Client: The target is a bacterial ester cyclase: MSLAANKQLIQQYYGDMWNTWDFAVADEIIHETIDFRGSIGLTVKGRDGFKGYMRTIQTAFPDFHNTIEEMIAEEKKVVAVLTYSGTHHGTLFGVPPTGKRIQYAGTAVFQIEGDQVTRGWVLGDTLGLLQQLGAIAPLP

The starting minibinder is: DDFERDLLEELLEMQEEDYRDARDFANDDDARRGDSKLARRADKSFDGYEYIIKEIRELLAQFS

Backbone model:
Amino acid sequence: MSLAANKQLIQQYYGDMWNTWDFAVADEIIHETIDFRGSIGLTVKGRDGFKGYMRTIQTAFPDFHNTIEEMIAEEKKVVAVLTYSGTHHGTLFGVPPTGKRIQYAGTAVFQIEGDQVTRGWVLGDTLGLLQQLGAIAPLP
Amino acid sequence: DDFERDLLEELLEMQEEDYRDARDFANDDDARRGDSKLARRADKSFDGYEYIIKEIRELLAQFS
Repeated sequence: MSLAANKQLIQQYYGDMWNTWDFAVADEIIHETIDFRGSIGLTVKGRDGFKGYMRTIQTAFPDFHNTIEEMIAEEKKVVAVLTYSGTHHGTLFGVPPTGKRIQYAGTAVFQIEGDQVTRGWVLGDTLGLLQQLGAIAPLP
Repeated sequence: DDFERDLLEELLEMQEEDYRDARDFANDDDARRGDSKLARRADKSFDGYEYIIKEIRELLAQFS
């Protein structure tokens, strides 16, 4: 696929799959043997595991939203810089729903083979997230 | 409390591994070695997250 097509795939990944909870898109663009680590640090293997991860995020943040701040594609990889947002309505990391609005940054690196994501790694400000939820106190 | 300490310990373990592996993944293509805008952009973000690991360690030290 071209660099433009790879960028479009990641736009669909966030804009359609994640931002509208369109799990049918995952069947099209997520490779069945995907190796993935999400913004909250959980490792996911396989398409069914990836959908399970999506459901975990959906339960914790039903209005979870990915804003793409920047995107760079080279060869088979795409880097995306994200702002994540949502309202905490389900248990996450053992933290019961707080009702708090959250926003945190992350950066994802994807590998694309043909028209599917085969690997993904996300680093995100998970400490900042947990501090916003009140589960971890800020530094003095 | 014990919950907060346990959460910080779990987070530290995950973040240290994730930070290293994500950077290695972003930079693993020999054809991109030394002149990759993608790798440089990823590294810029990951350098910004490096201080999160140091902050977690500082928070954990308060439980000693």

Consultant: All the structures and binding outcomes here are computed predictions, not measurements.

Client: With the starting design as the reference, does the binder attach better after S36N+R41Q?

Consultant: No, it is predicted to attach far less well. Binder Arg41 forms a salt bridge with target Glu70, whereas neutral Gln41 keeps only the packing against target Ile72. Binder Ser36 hydrogen-bonds to target Glu74, which Asn36 merely grazes. Either loss on this acidic patch could be responsible.

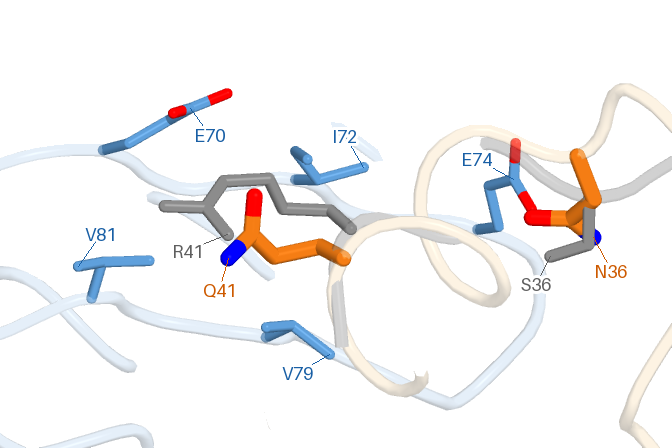
R41Q and S36N near target Glu70, Ile72 and Glu74, with old side chains gray, new ones orange and target residues blue. Dashes in these pictures mark polar contacts in a single prediction; a bond that most other predictions lack is treated as absent in the text.

Client: Does D18E+Y19H+L38Q sacrifice binding strength?

Consultant: Yes, a great deal of predicted strength is lost. In the reference, binder Asp18 pairs with target Arg37, Tyr19 rests on target Leu123, and Leu38 nestles against target strand residues including Ile72, Val78 and Val79. Polar glutamine may suit that greasy patch poorly, but this design has no reliable pose to confirm it.

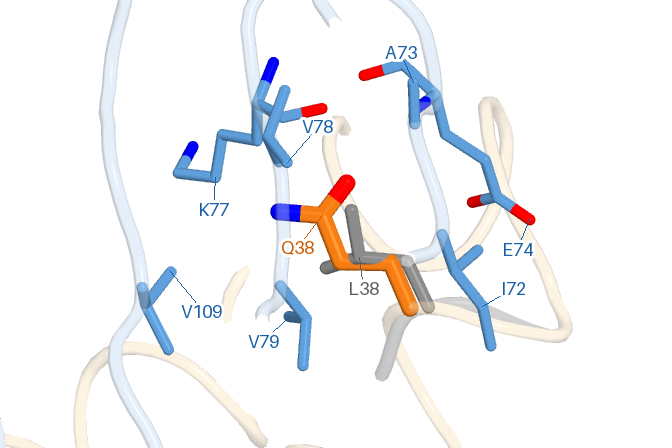
L38Q, overlaid on the reference pose, near target Ile72, Val78 and Val79.

Client: What does L8I+R41Y do to affinity?

Consultant: It sharply lowers the computed affinity. Binder Leu8 normally touches target Ile136, and tyrosine lacks the charge that binder Arg41 offers target Glu70. That is a plausible cause, though the new contacts are too uncertain to describe.

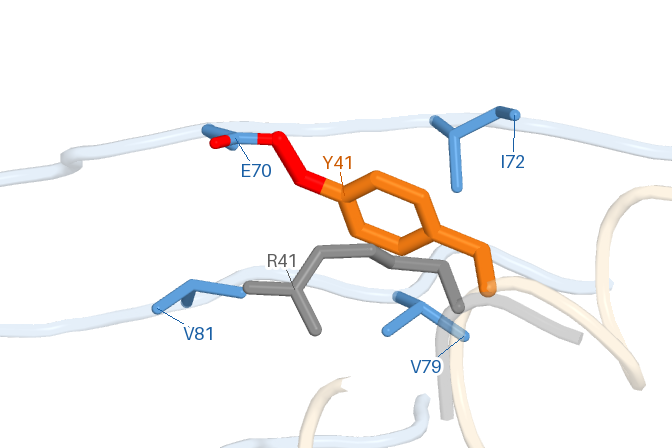
R41Y near target Glu70, Ile72 and Val81.

Client: Is E4G+I56M better, worse or the same as the reference?

Consultant: Worse, by prediction. Binder Glu4 packs against target Ile136 and hydrogen-bonds to the backbone of target Ala137. Glycine gives up that bond and most of the packing, and may loosen the first helix. Binder Met56 still meets target Leu127, but Leu7 and Leu11, on the binder's first helix, lose some hydrophobic contact.

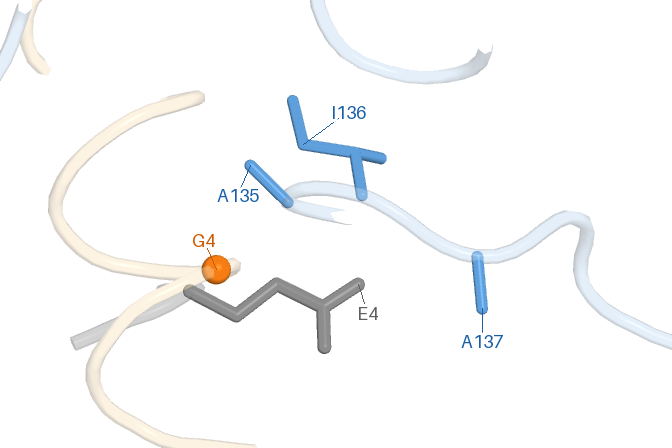
E4G near target Ala135, Ile136 and Ala137.

Client: Tell me whether E55Q+I56E+L59G leaves binding better or worse.

Consultant: Far worse, as modelled. These positions, late in the binder's second helix, cover target Leu127 and Leu139. Binder Gln55 and Gly59 make no lasting contact, while Glu56 puts a charge against both leucines. The loss of hydrophobic cover probably hurts.

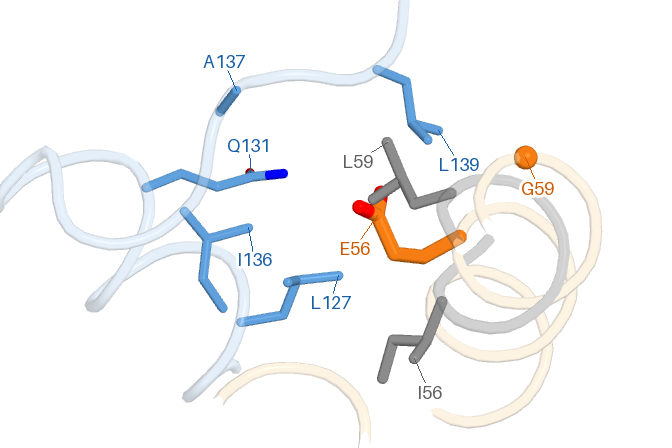
L59G and I56E near target Leu127 and Leu139, with the old binder overlaid on the new pose.

Client: Does the binder attach better after A22P+A31I+E55D?

Consultant: No, predicted attachment is about as before, so the reference stays. Binder position 22 shifts from target Leu123 to Trp121, Asp55 still reaches target Leu139, and loop position 31 remains out of steady contact. Proline usually strains a helix, but packing gained elsewhere may offset the costs.

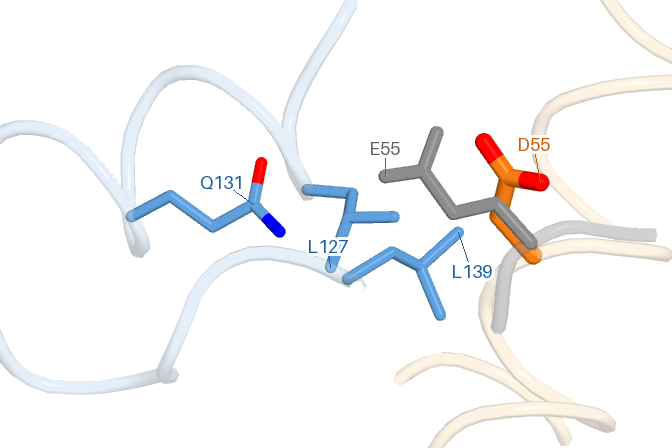
E55D near target Leu127, Gln131 and Leu139.

Client: Does D18S+D21E+A31Q sacrifice binding strength?

Consultant: No, predicted strength improves, and this design becomes the reference. Binder Ser18 hydrogen-bonds to target Arg37 in place of a salt bridge. Binder Glu21 keeps its own bridge to that arginine and adds a hydrogen bond to target Trp121, perhaps through its longer reach. Binder Gln31 has no steady partner, so the first-helix replacements are likelier contributors, though none is isolated.

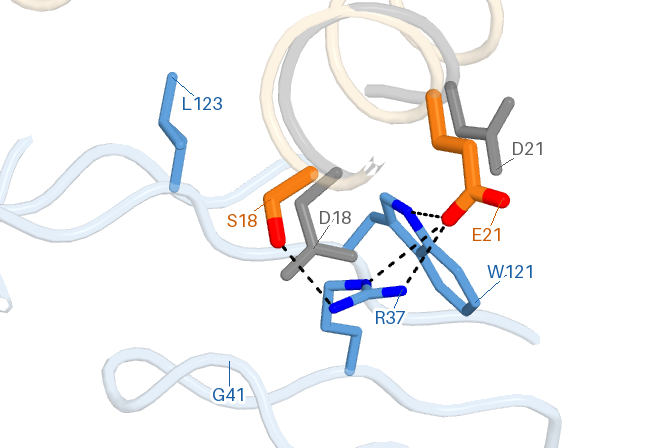
D18S and D21E near target Arg37 and Trp121.

Client: What does Q15R+F46Y do to affinity?

Consultant: It lowers the expected affinity. Binder Gln15 hydrogen-bonds to target Thr126 and the backbone of target Gly124; arginine keeps only the backbone bond. Binder Tyr46 stays on target Leu123 but leaves Thr107. Binder Glu17 and Glu21 also lose their salt bridges to target Arg37, suggesting that the added bulk disturbs the fit.

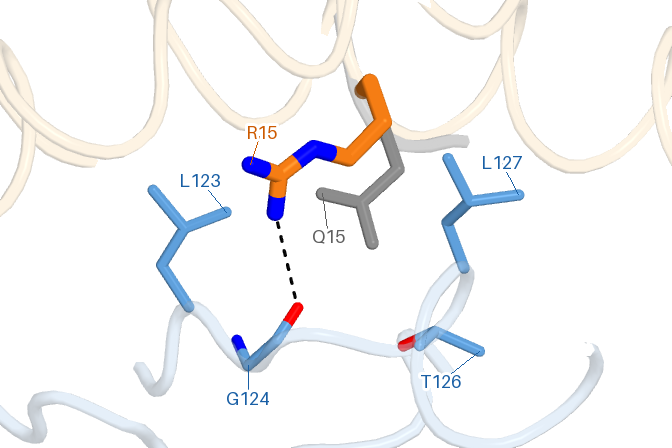
Q15R near target Gly124 and Thr126.

Client: Is E4I+L8W+R33Y better, worse or the same as the reference?

Consultant: Far worse in the predictions. In the reference, binder Glu4 and Leu8 both lie against target Ile136, while Arg33, in the binder's loop, has no regular contact. Tryptophan might crowd that site, and isoleucine's side chain cannot hydrogen-bond to target Ala137. Without a dependable pose, these remain guesses.

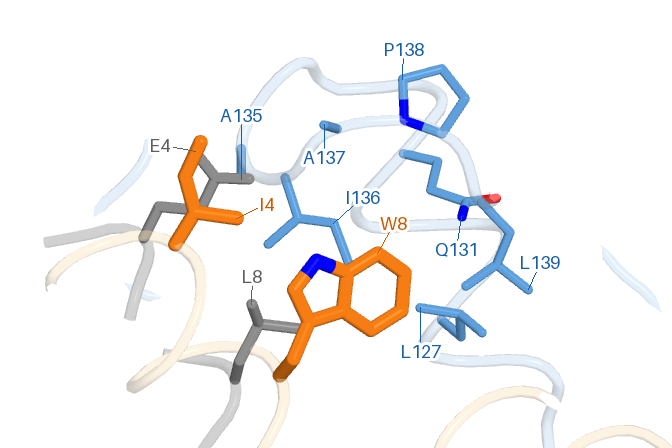
L8W and E4I near target Ile136 and Ala137.

Client: Tell me whether Q15N+Y19V+D28S leaves binding better or worse.

Consultant: Better, as computed, making this the new reference. Binder Asn15 keeps the hydrogen bond to target Thr126 but drops the one to Gly124, and Val19 still meets target Leu123. Binder Ser28 trades a salt bridge with target Arg119 for a hydrogen bond to target Lys77. Smaller side chains may let the first helix settle, since binder Leu11 gains contact with target Phe93, and Ala22 with target Leu123.

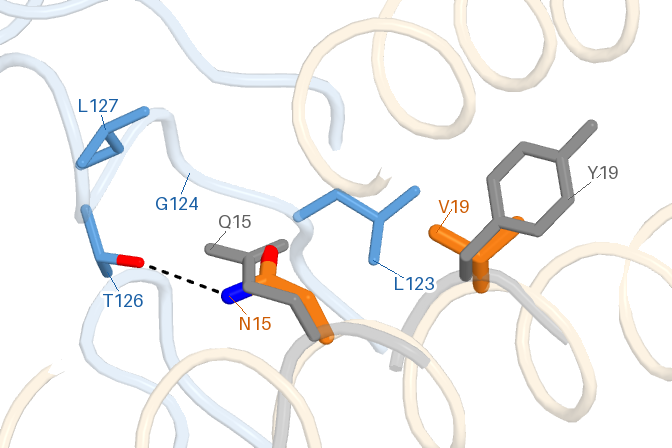
Q15N and Y19V near target Leu123, Gly124 and Thr126.

Client: Does the binder attach better after A26V+Y49F?

Consultant: Yes, it is predicted to attach better, and both replacements join the reference. Binder Val26 stays against target Val109 and adds a backbone hydrogen bond to target Lys77, which also gains a salt bridge from binder Asp29. Binder Phe49 gives up tyrosine's hydrogen bonds to the target backbone but still covers target Leu123 and Gly124. The hydroxyl seems dispensable, though either replacement could supply the gain.

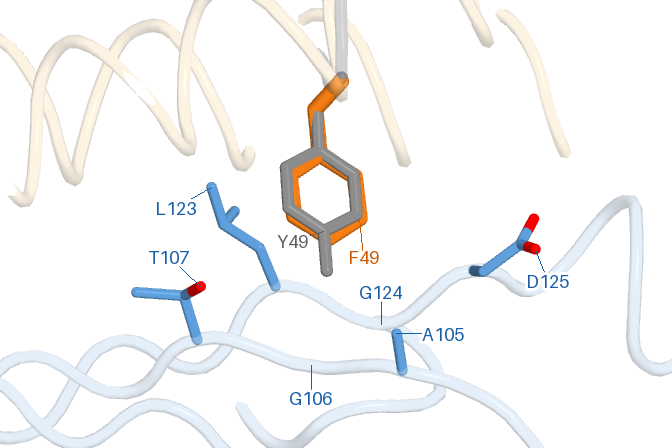
Y49F near target Ala105, Leu123 and Gly124.

Client: Does L38I+G48F+Q62L sacrifice binding strength?

Consultant: No, modelled strength is preserved, and the reference is unchanged. Binder Ile38 holds most of leucine's patch, missing only target Ala73, and retains the backbone hydrogen bond to target Glu74. Binder Phe48 just brushes target Asp125, and Leu62 touches target Pro140 as glutamine does.

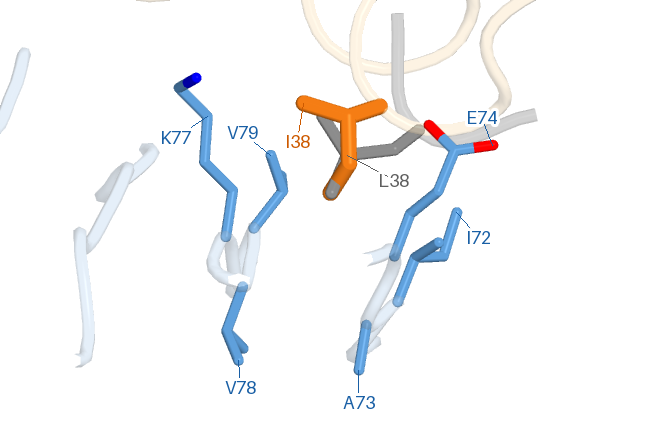
L38I near target Ile72, Ala73 and Glu74.

Client: What does L11I+M14I+L38I do to affinity?

Consultant: Nothing meaningful; predicted affinity holds steady, and so does the reference. Binder Ile11 keeps leucine's partners, including target Phe93, Leu127 and Leu130. Binder Ile14 leaves target Ile40 and Gly41 but stays on Phe93 and gains a backbone hydrogen bond to target Arg37. Binder Ile38 behaves as before. These sites appear to tolerate a different hydrophobic shape.

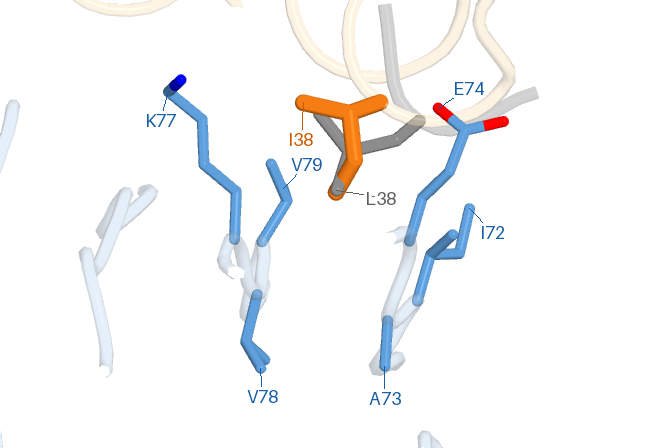
L38I near target Lys77, Val78 and Val79.

Client: Is V19M+D29L+I52F better, worse or the same as the reference?

Consultant: Far worse for predicted binding. Binder Leu29 touches target Lys77 but cannot form aspartate's salt bridge, and Phe52 loses isoleucine's contact with target Leu127. Binder Met19 remains on target Leu123, yet nearby Asn15 and Glu17 on its helix lose their polar links to the target. Lost charge and extra bulk may both contribute.

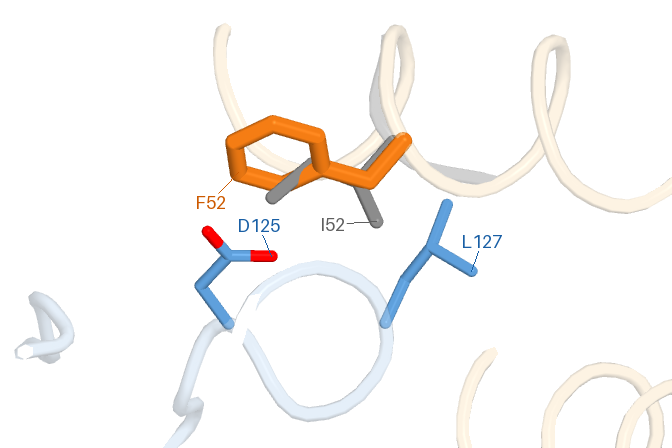
I52F near target Asp125 and Leu127.

Client: Tell me whether F3I+E58V leaves binding better or worse.

Consultant: Neither; computed binding looks about equal, so the reference stands. Binder Ile3 loses phenylalanine's contact with target Val95, and Val58 loses a faint touch on target Leu139. Both contacts seem peripheral.

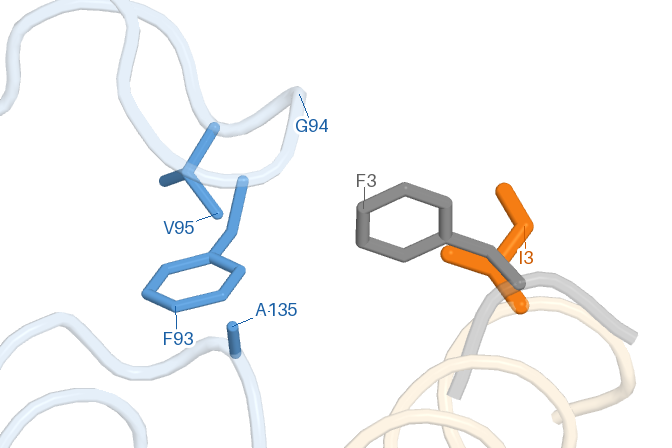
F3I near target Phe93 and Val95.

Client: Does the binder attach better after L38K+S45L+E55F?

Consultant: No, it is expected to attach far less well. Lysine would bring a charge to the largely hydrophobic seat of binder Leu38, and leucine cannot reproduce the hydrogen bond from binder Ser45 to target Thr107. Binder Phe55 would add bulk beside target Leu139. No trustworthy pose emerges, so the cause is unresolved.

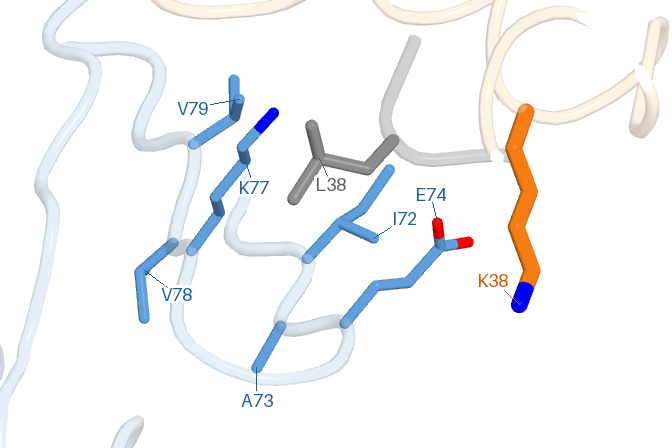
L38K, overlaid on the reference pose, near target Ile72, Lys77 and Val79.

Client: Which design is best overall?

Consultant: The one that accumulates D18S+D21E+A31Q, Q15N+Y19V+D28S and A26V+Y49F. It is predicted to bind far better than the start, with a confidently modelled interface: DDFERDLLEELLEMNEESVREARDFVNSDDQRRGDSKLARRADKSFDGFEYIIKEIRELLAQFS

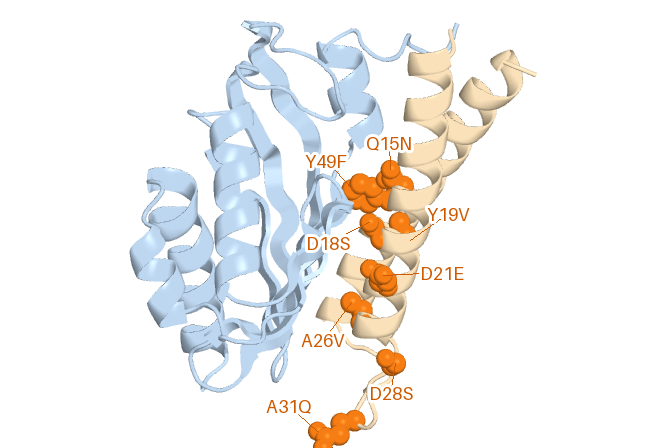
The whole final complex, with the target pale blue, the binder pale orange and side chains that differ from the start as orange spheres.

Client: What does this target want from a binder?

Consultant: The predictions favor hydrophobic packing from both helices, supported by complementary charges. Because the replacements come in groups, each position's preference is an inference.

Binder positions 11 and 14 suit aliphatic side chains against target Phe93, and position 38 suits leucine or isoleucine against target Ile72, Val78 and Val79. The best design sets binder Phe25 on target Val109 and Trp121, Phe46 and Phe49 on target Leu123, and Ile52, Ile56 and Leu59 on target Leu127. Compact residues are favored at binder positions 15, 18, 19 and 26.

Among polar contacts, the predictions favor binder Glu17 and Glu21 facing target Arg37, Asp29 facing target Lys77, and Arg41 facing target Glu70. They also favor keeping the hydrogen bonds of binder Glu4, Ser36 and Ser45.

The features to avoid are those of the designs predicted to be weaker: polar or charged residues at binder position 38, loss of charge at 29 or 41, glycine at helical contact positions 4 and 59, and extra bulk at 8, 15 or 52.